# Nanobody designs against a NIPSNAP protein from Gracilibacillus orientalis

Target NIPSNAP protein: MIYRRKMYNVDPSILDDFNEHFNKTLLPTQLKYGSRLVGRWMTKKDNGIMEIFAIWEYDNYENYEIIENKVKSDEEHVKRVQNWHKKNGWKRKTQRNIL

Starting nanobody, numbered sequentially along the chain: QVQLQESGGGLVQAGGSLRLSCAASGSIDSFLMIGWYRQAPGKQRELVAHSTDDGGTFYADSVKGRFTISRDNAKNTVYLQMNSLKPEDTAVYYCNAAELDDDFFLNFYWGQGTQVTVSS

Here is the predicted structure of the unmutated complex.
């Protein structure tokens, strides 16, 4: 088993939009190709920014790479993510951390 | 490695016009978004305008109707035409390009900035 941690710092003004993006776009595509969500957590930082992190589980590195290549090759998914960032991504801080 | 170089800043009187240029070292069609931010002294950097890879444009409310963003893909250059300039438009203007990495994280590239000063 291997685990991948993703972390985001999200401005409160776009929090609902980001959670909707996760639930309607990011999560369904990851599940479709075989990623397993261990959990997703949110905490409010002292400066009012929302910290969100998720942990994903994979059988091994080969399985992780196969799944990620399928996600990156899903043209409809890529377009949905691009469109979300064109609308929302320019007004927020987002950081990714990988375990 | 992407490089962005701004030009066209300067001193202008209120009501005047300037055109900013941003030359990219590579194709501007490869960016999800390319455009302009500005930062006035003591203020946070703010988006002014951007052009998207599908031909869309966005303008901050404070510049709508006065500023126009445009592209010349053959020259890998984006322009900001600034008309009816006000003292409030005084700032350092930065060219900015954005692209998604392989993990769908948005990465920003910045120019050095060009000063625009609008005198009353």
């Amino acid at each position: 088993m291997i685990y991948r941690r993703k972390m985001y710092n999200v401005d409160p003004s776009i929090l609902d939009d980001f959670n909707e993006h996760f639930n309607k776009t990011l999560l369904p595509t990851q599940l479709k190709y075989g990623s397993r969500l261990v959990g997703r957590w949110m905490t409010k930082k002292d400066n009012g920014i929302m910290e969100i992190f998720a942990i994903w589980e994979y059988d091994n590195y080969e399985n992780y790479e196969i799944i990620e290549n399928k996600v990156k090759s899903d043209e409809e998914h890529v377009k949905r993510v691009q469109n979300w960032h064109k609308k929302n991504g320019w007004k927020r801080k987002t950081q990714r951390n990988i375990l | 490695q992407v490089q962005l170089q701004e030009s066209g800043g300067g001193l202008v009187q209120a009501g005047g016009s300037l055109r900013l240029s941003c030359a990219a070292s590579g194709s501007i069609d490869s960016f999800l978004m390319i455009g302009w931010y500005r930062q006035a002294p003591g203020k946070q950097r703010e988006l002014v305008a951007h052009s998207t890879d599908d031909g869309g444009t966005f303008y901050a409310d404070s510049v709508k109707g006065r500023f126009t963003i445009s592209r010349d893909n053959a020259k890998n250059t984006v322009y900001l035409q600034m008309n009816s300039l006000k003292p409030e438009d005084t700032a350092v203007y930065y060219c900015n390009a954005a692209e998604l990495d392989d993990d769908f994280f948005l990465n920003f590239y910045w120019g050095q900035g060009t000063q625009v000063t609008v005198s009353s």

All structures and binding effects described here are computed, and none is measured.

## Design 1

For the variant with Thr52→Ala, Asp53→Glu and Asp54→Glu in CDR2 and Asp103→Tyr in CDR3, predicted affinity falls relative to the starting nanobody. Neither settles into a reliable pose on the target, so contacts cannot explain the drop. The starting nanobody remains the reference, the best design so far and the one that receives the next mutations.

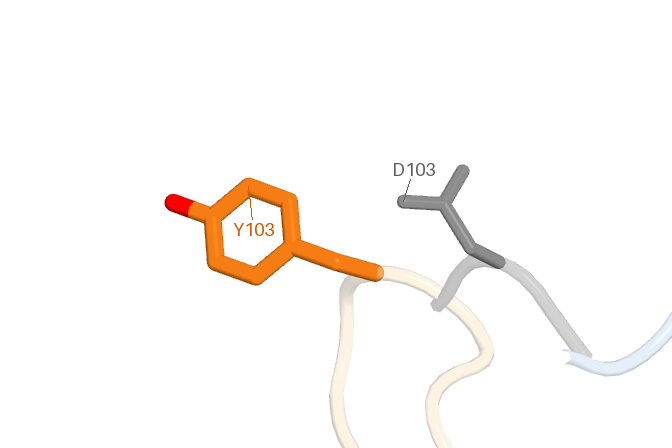
Asp103→Tyr, with the old binder laid onto the new pose, the old side chain gray and the new one orange; target residues, blue in close-ups, are too distant to be drawn here. Only one of the repeated predictions is pictured each time, with dashes for its possible hydrogen bonds; the text follows the consensus of the predictions, so the two can differ.

## Design 2

Provided Phe108→Asp is present in CDR3, the binder's hold on the target is expected to loosen. An aromatic ring gives way to a small acid, but with the pose still uncertain, neither has an identifiable partner. The mutation is set aside.

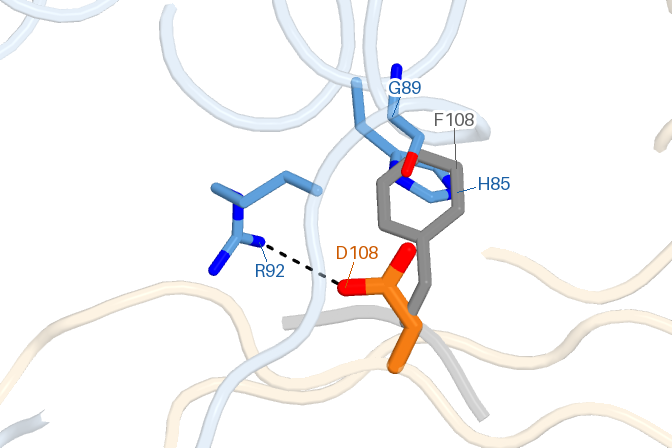
Phe108→Asp near target His85, Gly89 and Arg92, with the old binder laid onto the new pose.

## Design 3

The model suggests that Met33→Ile in CDR1 leaves affinity lower than before. Isoleucine is also hydrophobic, though branched and less flexible. No dependable pose shows whether that matters at the interface, and Met33 stays.

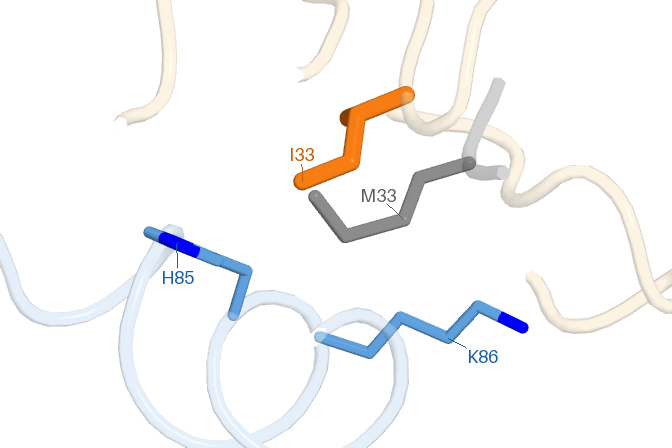
Met33→Ile with target His85 and Lys86.

## Design 4

The mutant combining Asp53→His and Asp54→Glu in CDR2 with Leu100→Gln and Asp103→Glu in CDR3 should, by prediction, bind less avidly than the reference. It removes an acid, lengthens two others and makes a hydrophobic position polar. Its placement is again unresolved, no single mutation can be blamed, and the reference stands.

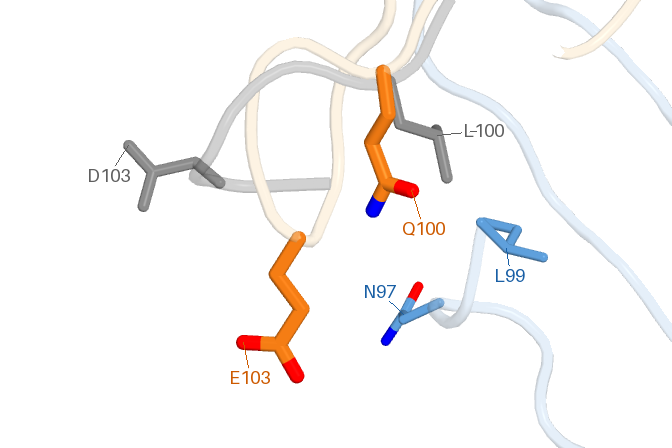
Asp103→Glu and Leu100→Gln near target Asn97 and Leu99, with the old binder laid onto the new pose.

## Design 5

For the CDR3 variant with Ala98→Met, Asp103→Glu, Phe105→Val and Leu106→Pro, computed affinity rises. A credible pose now appears. The binder's Met98 and Pro106 both rest against His85 in a target helix, and Pro106 also meets target Leu99. Binder Glu103 forms a salt bridge with Arg4 on a target strand, while Val105 just grazes target Tyr8.

Methionine offers more surface than alanine, glutamate reaches farther than aspartate, and proline may stiffen the loop. Any of these could contribute, since the mutations arrive together. This design becomes the reference.

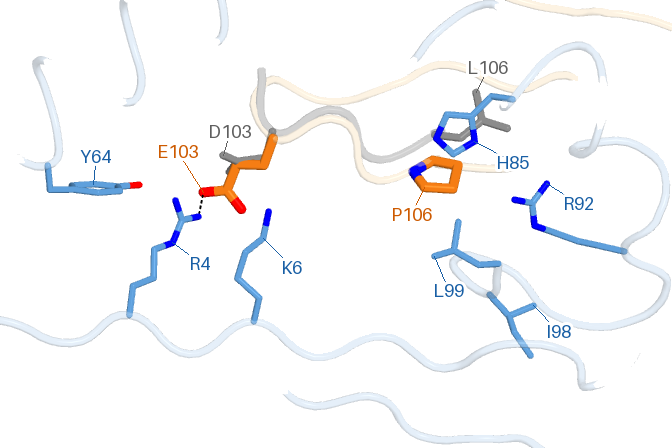
Asp103→Glu and Leu106→Pro with target residues including Arg4, Tyr64, His85 and Leu99.

## Design 6

Provided Met33→Glu is present in CDR1, the modelled hold on the target loosens sharply. In the reference, Met33 lies against target Lys86; with glutamate, the pose is no longer trustworthy. An acid beside a lysine looks attractive, but this spot may need nonpolar contact with the lysine's carbon chain, or methionine may support the binder's own loops. Met33 is retained.

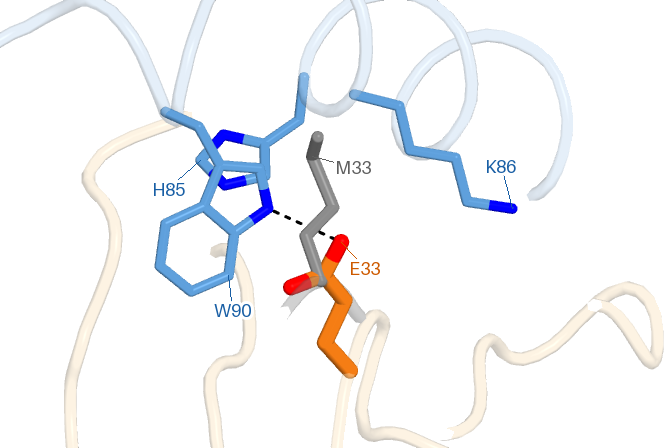
Met33→Glu with target His85, Lys86 and Trp90.

## Design 7

The model suggests that Met98→Ala and Pro106→Phe in CDR3 leave affinity far lower than before. Both original residues contact target His85, and the variant has no well-defined pose. Alanine gives up packing surface, while phenylalanine adds bulk and releases proline's backbone constraint. The result suggests that the fit around His85 matters, without separating the two positions. Neither mutation is kept.

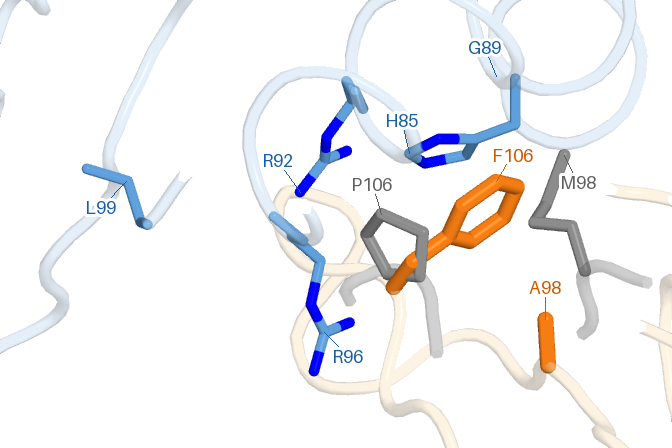
Pro106→Phe and Met98→Ala with target residues including His85, Arg92 and Leu99.

## Design 8

The mutant with Ser30→Arg in CDR1 and Phe108→Asp in CDR3 is predicted to bind more avidly than the reference. Position 30 makes no consistent target contact with either side chain. Phe108 lies against target Arg92, Arg96 and Asn97, whereas Asp108 forms salt bridges with target Arg92 and Lys93. That lysine also gains packing from binder Tyr37 and Asn96, plus a hydrogen bond from Asn96. Binder Pro106 loses target Leu99.

An acid suits this basic patch and is the likelier cause, though an indirect role for Arg30 is possible. Phe108→Asp alone is unfavorable in design 2, so its value seems to depend on the surrounding sequence, perhaps on a CDR3 that already docks. Both mutations enter the reference.

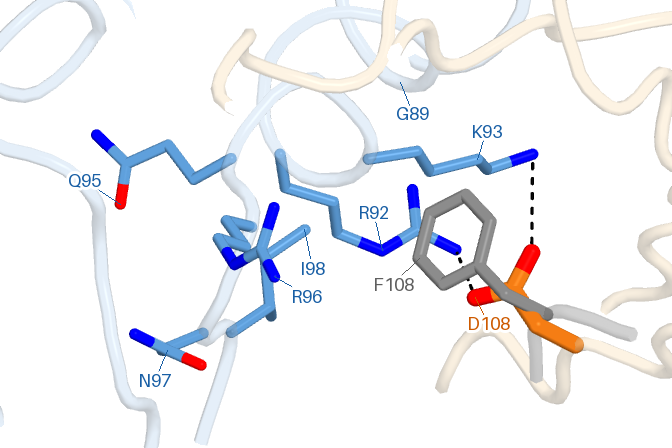
Phe108→Asp with target residues including Arg92, Lys93, Arg96 and Asn97.

## Design 9

For the variant with Leu32→Phe in CDR1, Thr52→Ser in CDR2, and Leu100→Ser and Asp102→Thr in CDR3, predicted affinity falls steeply. In the reference, Leu32 covers target Gln82 and Lys86, Thr52 meets Lys86, and Leu100 covers Gln82 and His85. Binder Asp102 only skims target Lys72. The variant cannot be placed reliably, perhaps because so much of the packing on one helix changes at once. The reference is unchanged.

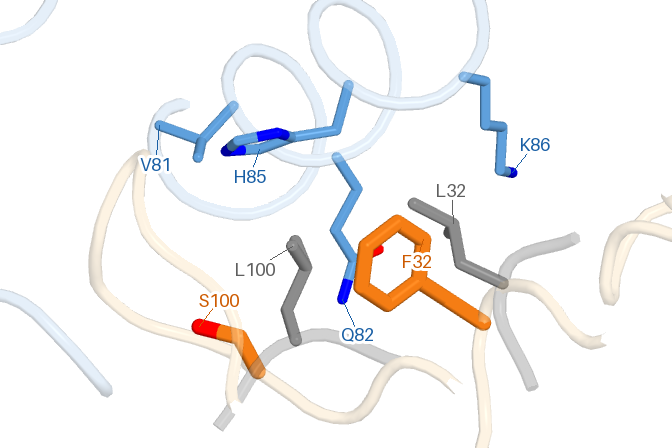
Leu32→Phe and Leu100→Ser with target Val81, Gln82, His85 and Lys86.

## Design 10

Provided Asp53→Gln and Asp54→Glu in CDR2 and Asn96→Val and Phe104→Val in CDR3 are present, the binder's grip is expected to loosen greatly. The reference's aspartates both form salt bridges with target Lys86, its Asn96 hydrogen-bonds to target Lys93, and its Phe104 sits on target Val78 and Val81. The mutations remove a charge, lengthen an acid, eliminate a hydrogen-bonding group and shrink a hydrophobic side chain. Any could account for the loss of a dependable pose, and all are discarded.

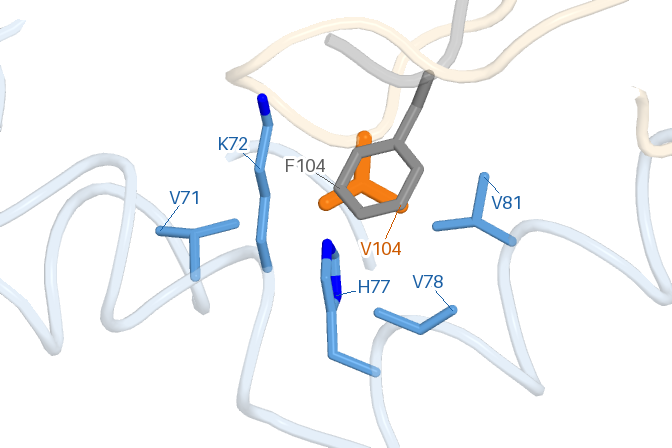
Phe104→Val with target Val71, Lys72, His77, Val78 and Val81.

## Design 11

The model suggests that Phe104→Leu in CDR3 leaves affinity much higher than before. Leucine packs against the same target residues as phenylalanine, Val78 and Val81. The gains are next door: binder Glu103 now rests on target Lys6, and Val105 on target Lys6 and Tyr8. Binder Met33 loses its packing on target Lys86.

Leucine probably fills the hydrophobic patch while letting the loop settle closer to the target strand than a rigid ring allows. Smaller is not necessarily better, since valine here belongs to the much poorer design 10, albeit with other mutations. Leu104 joins the reference.

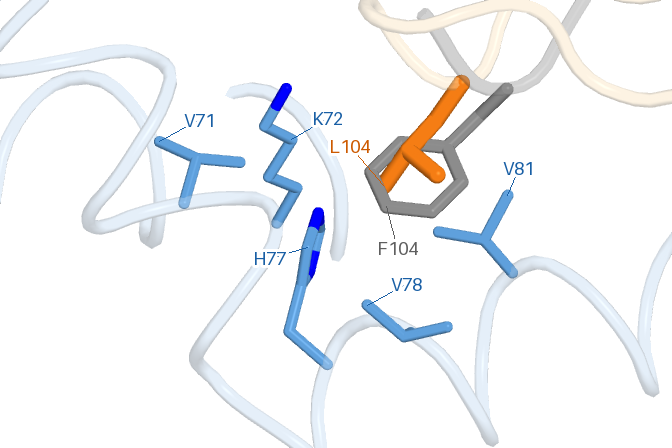
Phe104→Leu with target Val71, Lys72, His77, Val78 and Val81.

## Design 12

The Leu32→Phe mutant, altered in CDR1, should bind far less avidly than the reference in the model. The ring keeps leucine's contacts with target Gln82 and Lys86 and adds His85. However, binder Leu100 trades target His85 for Val81, and binder Leu104 loses Val81. Binder Glu103 moves away from the like-charged target Glu68, evidently without compensating. The extra bulk appears to push CDR3 out of register along the helix, so Leu32 stays.

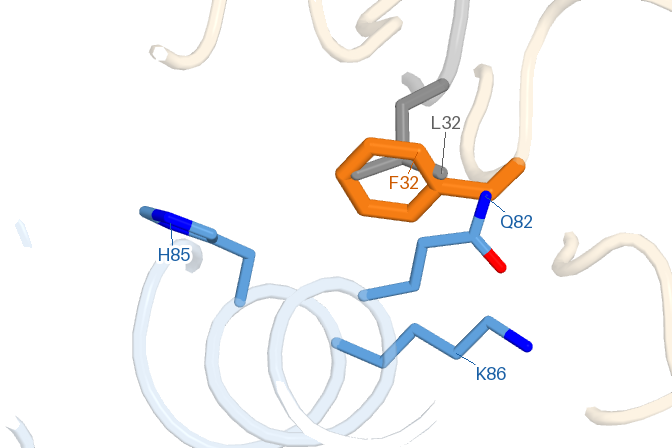
Leu32→Phe with target Gln82, His85 and Lys86.

## Design 13

For the variant with Met33→Leu in CDR1 and Glu103→Asp, Pro106→His and Asp108→Glu in CDR3, computed affinity drops sharply. In the reference, Glu103 bridges to target Arg4 and hydrogen-bonds to target Tyr64. Pro106 nestles against target Tyr8, His85 and Arg92, Asp108 pairs with Arg92 and Lys93, and Met33 makes only glancing contacts.

No reliable pose survives. Both acid swaps preserve charge, so reach may matter, but histidine in the proline's place or the change at position 33 could equally explain the result. None is carried forward.

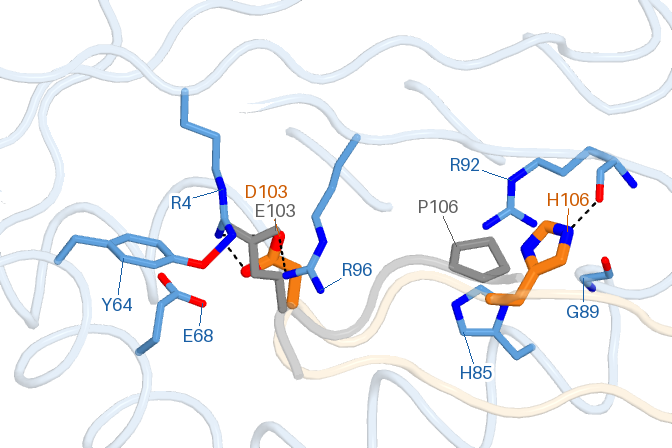
Glu103→Asp and Pro106→His with target residues including Arg4, Tyr64, Glu68, His85 and Arg92.

## Design 14

Provided Asp53→Tyr in CDR2 and Met98→Arg, Val105→Leu and Pro106→Ile in CDR3 are present, the predicted hold loosens considerably. Tyrosine cannot replace Asp53's salt bridge to target Lys86. Arginine brings positive charge to where Met98 lies against target His85 and Lys93. The larger residues at 105 and 106 could crowd target Tyr8, which both original residues touch. With the pose unresolved, these remain possibilities, and the reference stands.

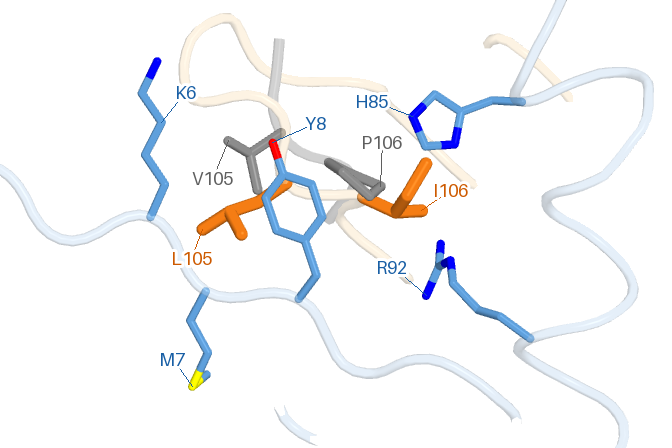
Val105→Leu and Pro106→Ile near target Lys6, Tyr8, His85 and Arg92, with the variant laid onto the earlier design's pose.

## Design 15

The model suggests that Met33→Trp in CDR1 and Pro106→Asp in CDR3 leave affinity far below its previous level. Met33 only brushes target His85, Lys86 and Trp90, yet there may be no room for tryptophan. Aspartate puts a charge where proline fits against the rings of target Tyr8 and His85. Nearby target Arg92 apparently does not rescue the variant, which lacks a convincing pose. Both mutations are dropped.

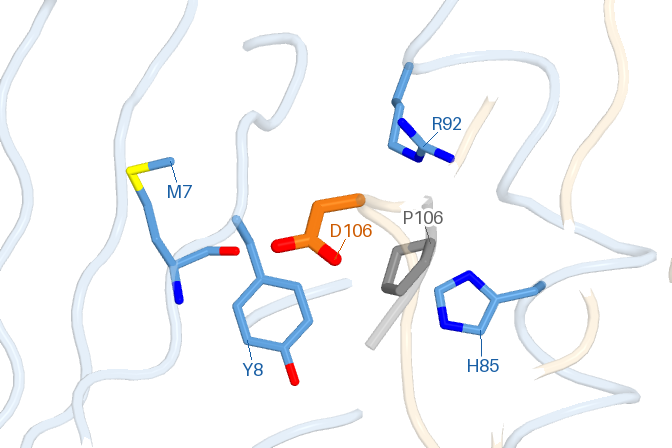
Pro106→Asp near target Met7, Tyr8, His85 and Arg92, with the variant laid onto the earlier design's pose.

## Design 16

The mutant with Met33→Gly in CDR1, Asp54→Glu in CDR2, and Asn96→Tyr and Asp108→Gly in CDR3 is expected to bind much less avidly than the reference. In the reference, Asn96 and Asp108 both hold target Lys93, and Asp54 pairs with target Lys86. Disturbing both lysine sites while adding flexible glycines could explain why the pose becomes uncertain. The reference is kept.

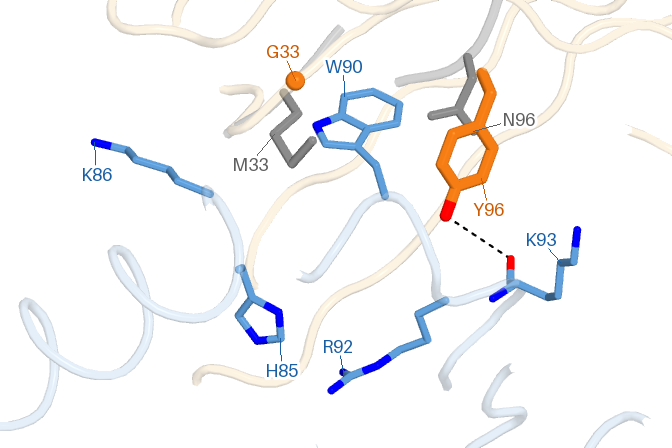
Asn96→Tyr and Met33→Gly with target His85, Lys86, Trp90, Arg92 and Lys93.

## Design 17

For the Asp102→Thr variant in CDR3, predicted affinity falls markedly. Both side chains merely graze target Glu68 and Lys72, and binder Met33 even regains its packing on target Lys86. The contacts do not explain the loss. Aspartate may help shape the loop or provide longer-range attraction to a basic surface. Asp102 stays.

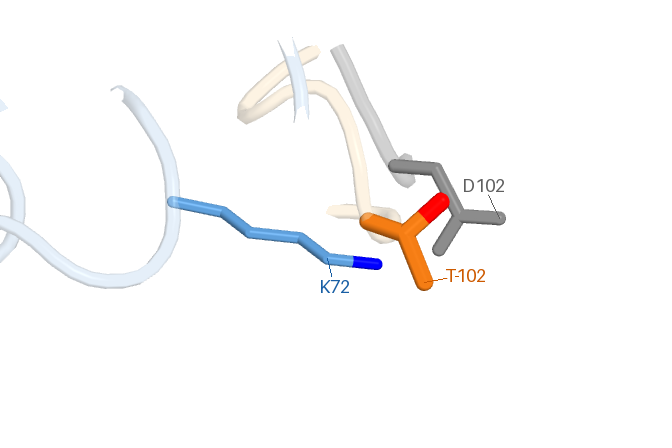
Asp102→Thr with target Lys72.

## Design 18

Provided Leu32→Ala in CDR1 and Asn96→Met, Asp102→Tyr and Leu104→Gly in CDR3 are present, the modelled hold loosens greatly. The binder adopts a different pose, in which Tyr102 hydrogen-bonds to target Glu68 and packs against target Val71, Lys72 and Val78. Meanwhile, Ala32 keeps target Lys86 but loses Gln82, and Met96 has no lasting contact where asparagine holds target Lys93. Gly104 only skims the target, giving up leucine's packing on Val78 and Val81. The tyrosine's new contacts seem unable to offset these losses, and the variant is not adopted.

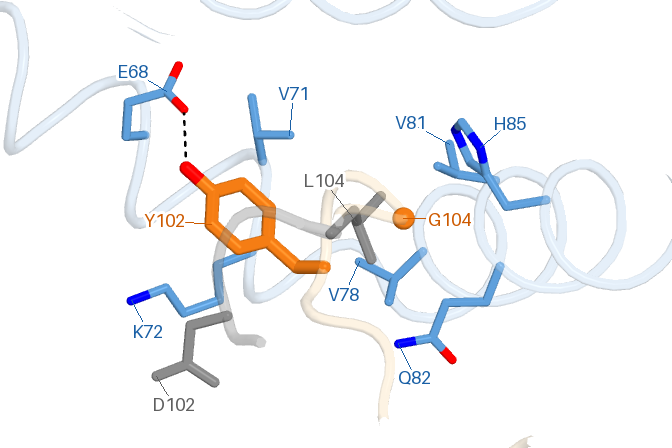
Asp102→Tyr and Leu104→Gly near target residues including Glu68, Val71, Lys72, Val78 and Val81, with the old binder laid onto the new pose.

## The best design overall

Design 11 is the best, with a confidently modelled interface and much higher predicted affinity than the starting nanobody. It carries Ser30→Arg, Ala98→Met, Asp103→Glu, Phe104→Leu, Phe105→Val, Leu106→Pro and Phe108→Asp.

Its sequence: QVQLQESGGGLVQAGGSLRLSCAASGSIDRFLMIGWYRQAPGKQRELVAHSTDDGGTFYADSVKGRFTISRDNAKNTVYLQMNSLKPEDTAVYYCNAMELDDELVPNDYWGQGTQVTVSS

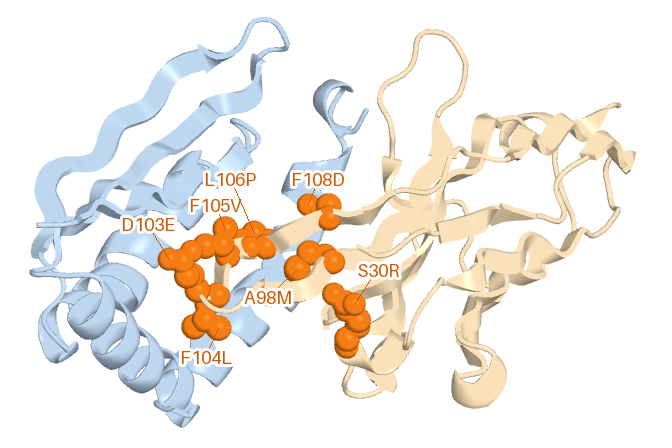
The whole final complex, with the target pale blue, the binder pale orange and side chains that differ from the start as orange spheres.

## What this target wants from a binder

The predictions favor moderately sized hydrophobic side chains along the target helix from Val78 to Lys86, supplied by binder Leu32, Met98, Leu100 and Leu104. Compact Val105 and Pro106 extend this packing to target Tyr8. Single mutations support leucine over phenylalanine at both 32 and 104.

Around this core, the models favor acids facing the target's basic residues: binder Asp53 and Asp54 at Lys86, Glu103 at Arg4, and Asp108 at Arg92 and Lys93. Binder Asn96 adds a hydrogen bond to Lys93. These preferences are less certain individually, because they rest mainly on contacts and combined mutations. The framework also contributes, with Tyr37, Leu47 and Trp110 around target Trp90 and Lys93, and Gln44 hydrogen-bonding to target Gln95.

The predictions argue against adding aromatic bulk at binder positions 32 and 104, and every design that replaces Pro106 fares much worse, though always with other mutations. They also favor keeping Met33 and Asp102, where single substitutions reduce computed affinity even though both residues only lightly touch the target in the best design.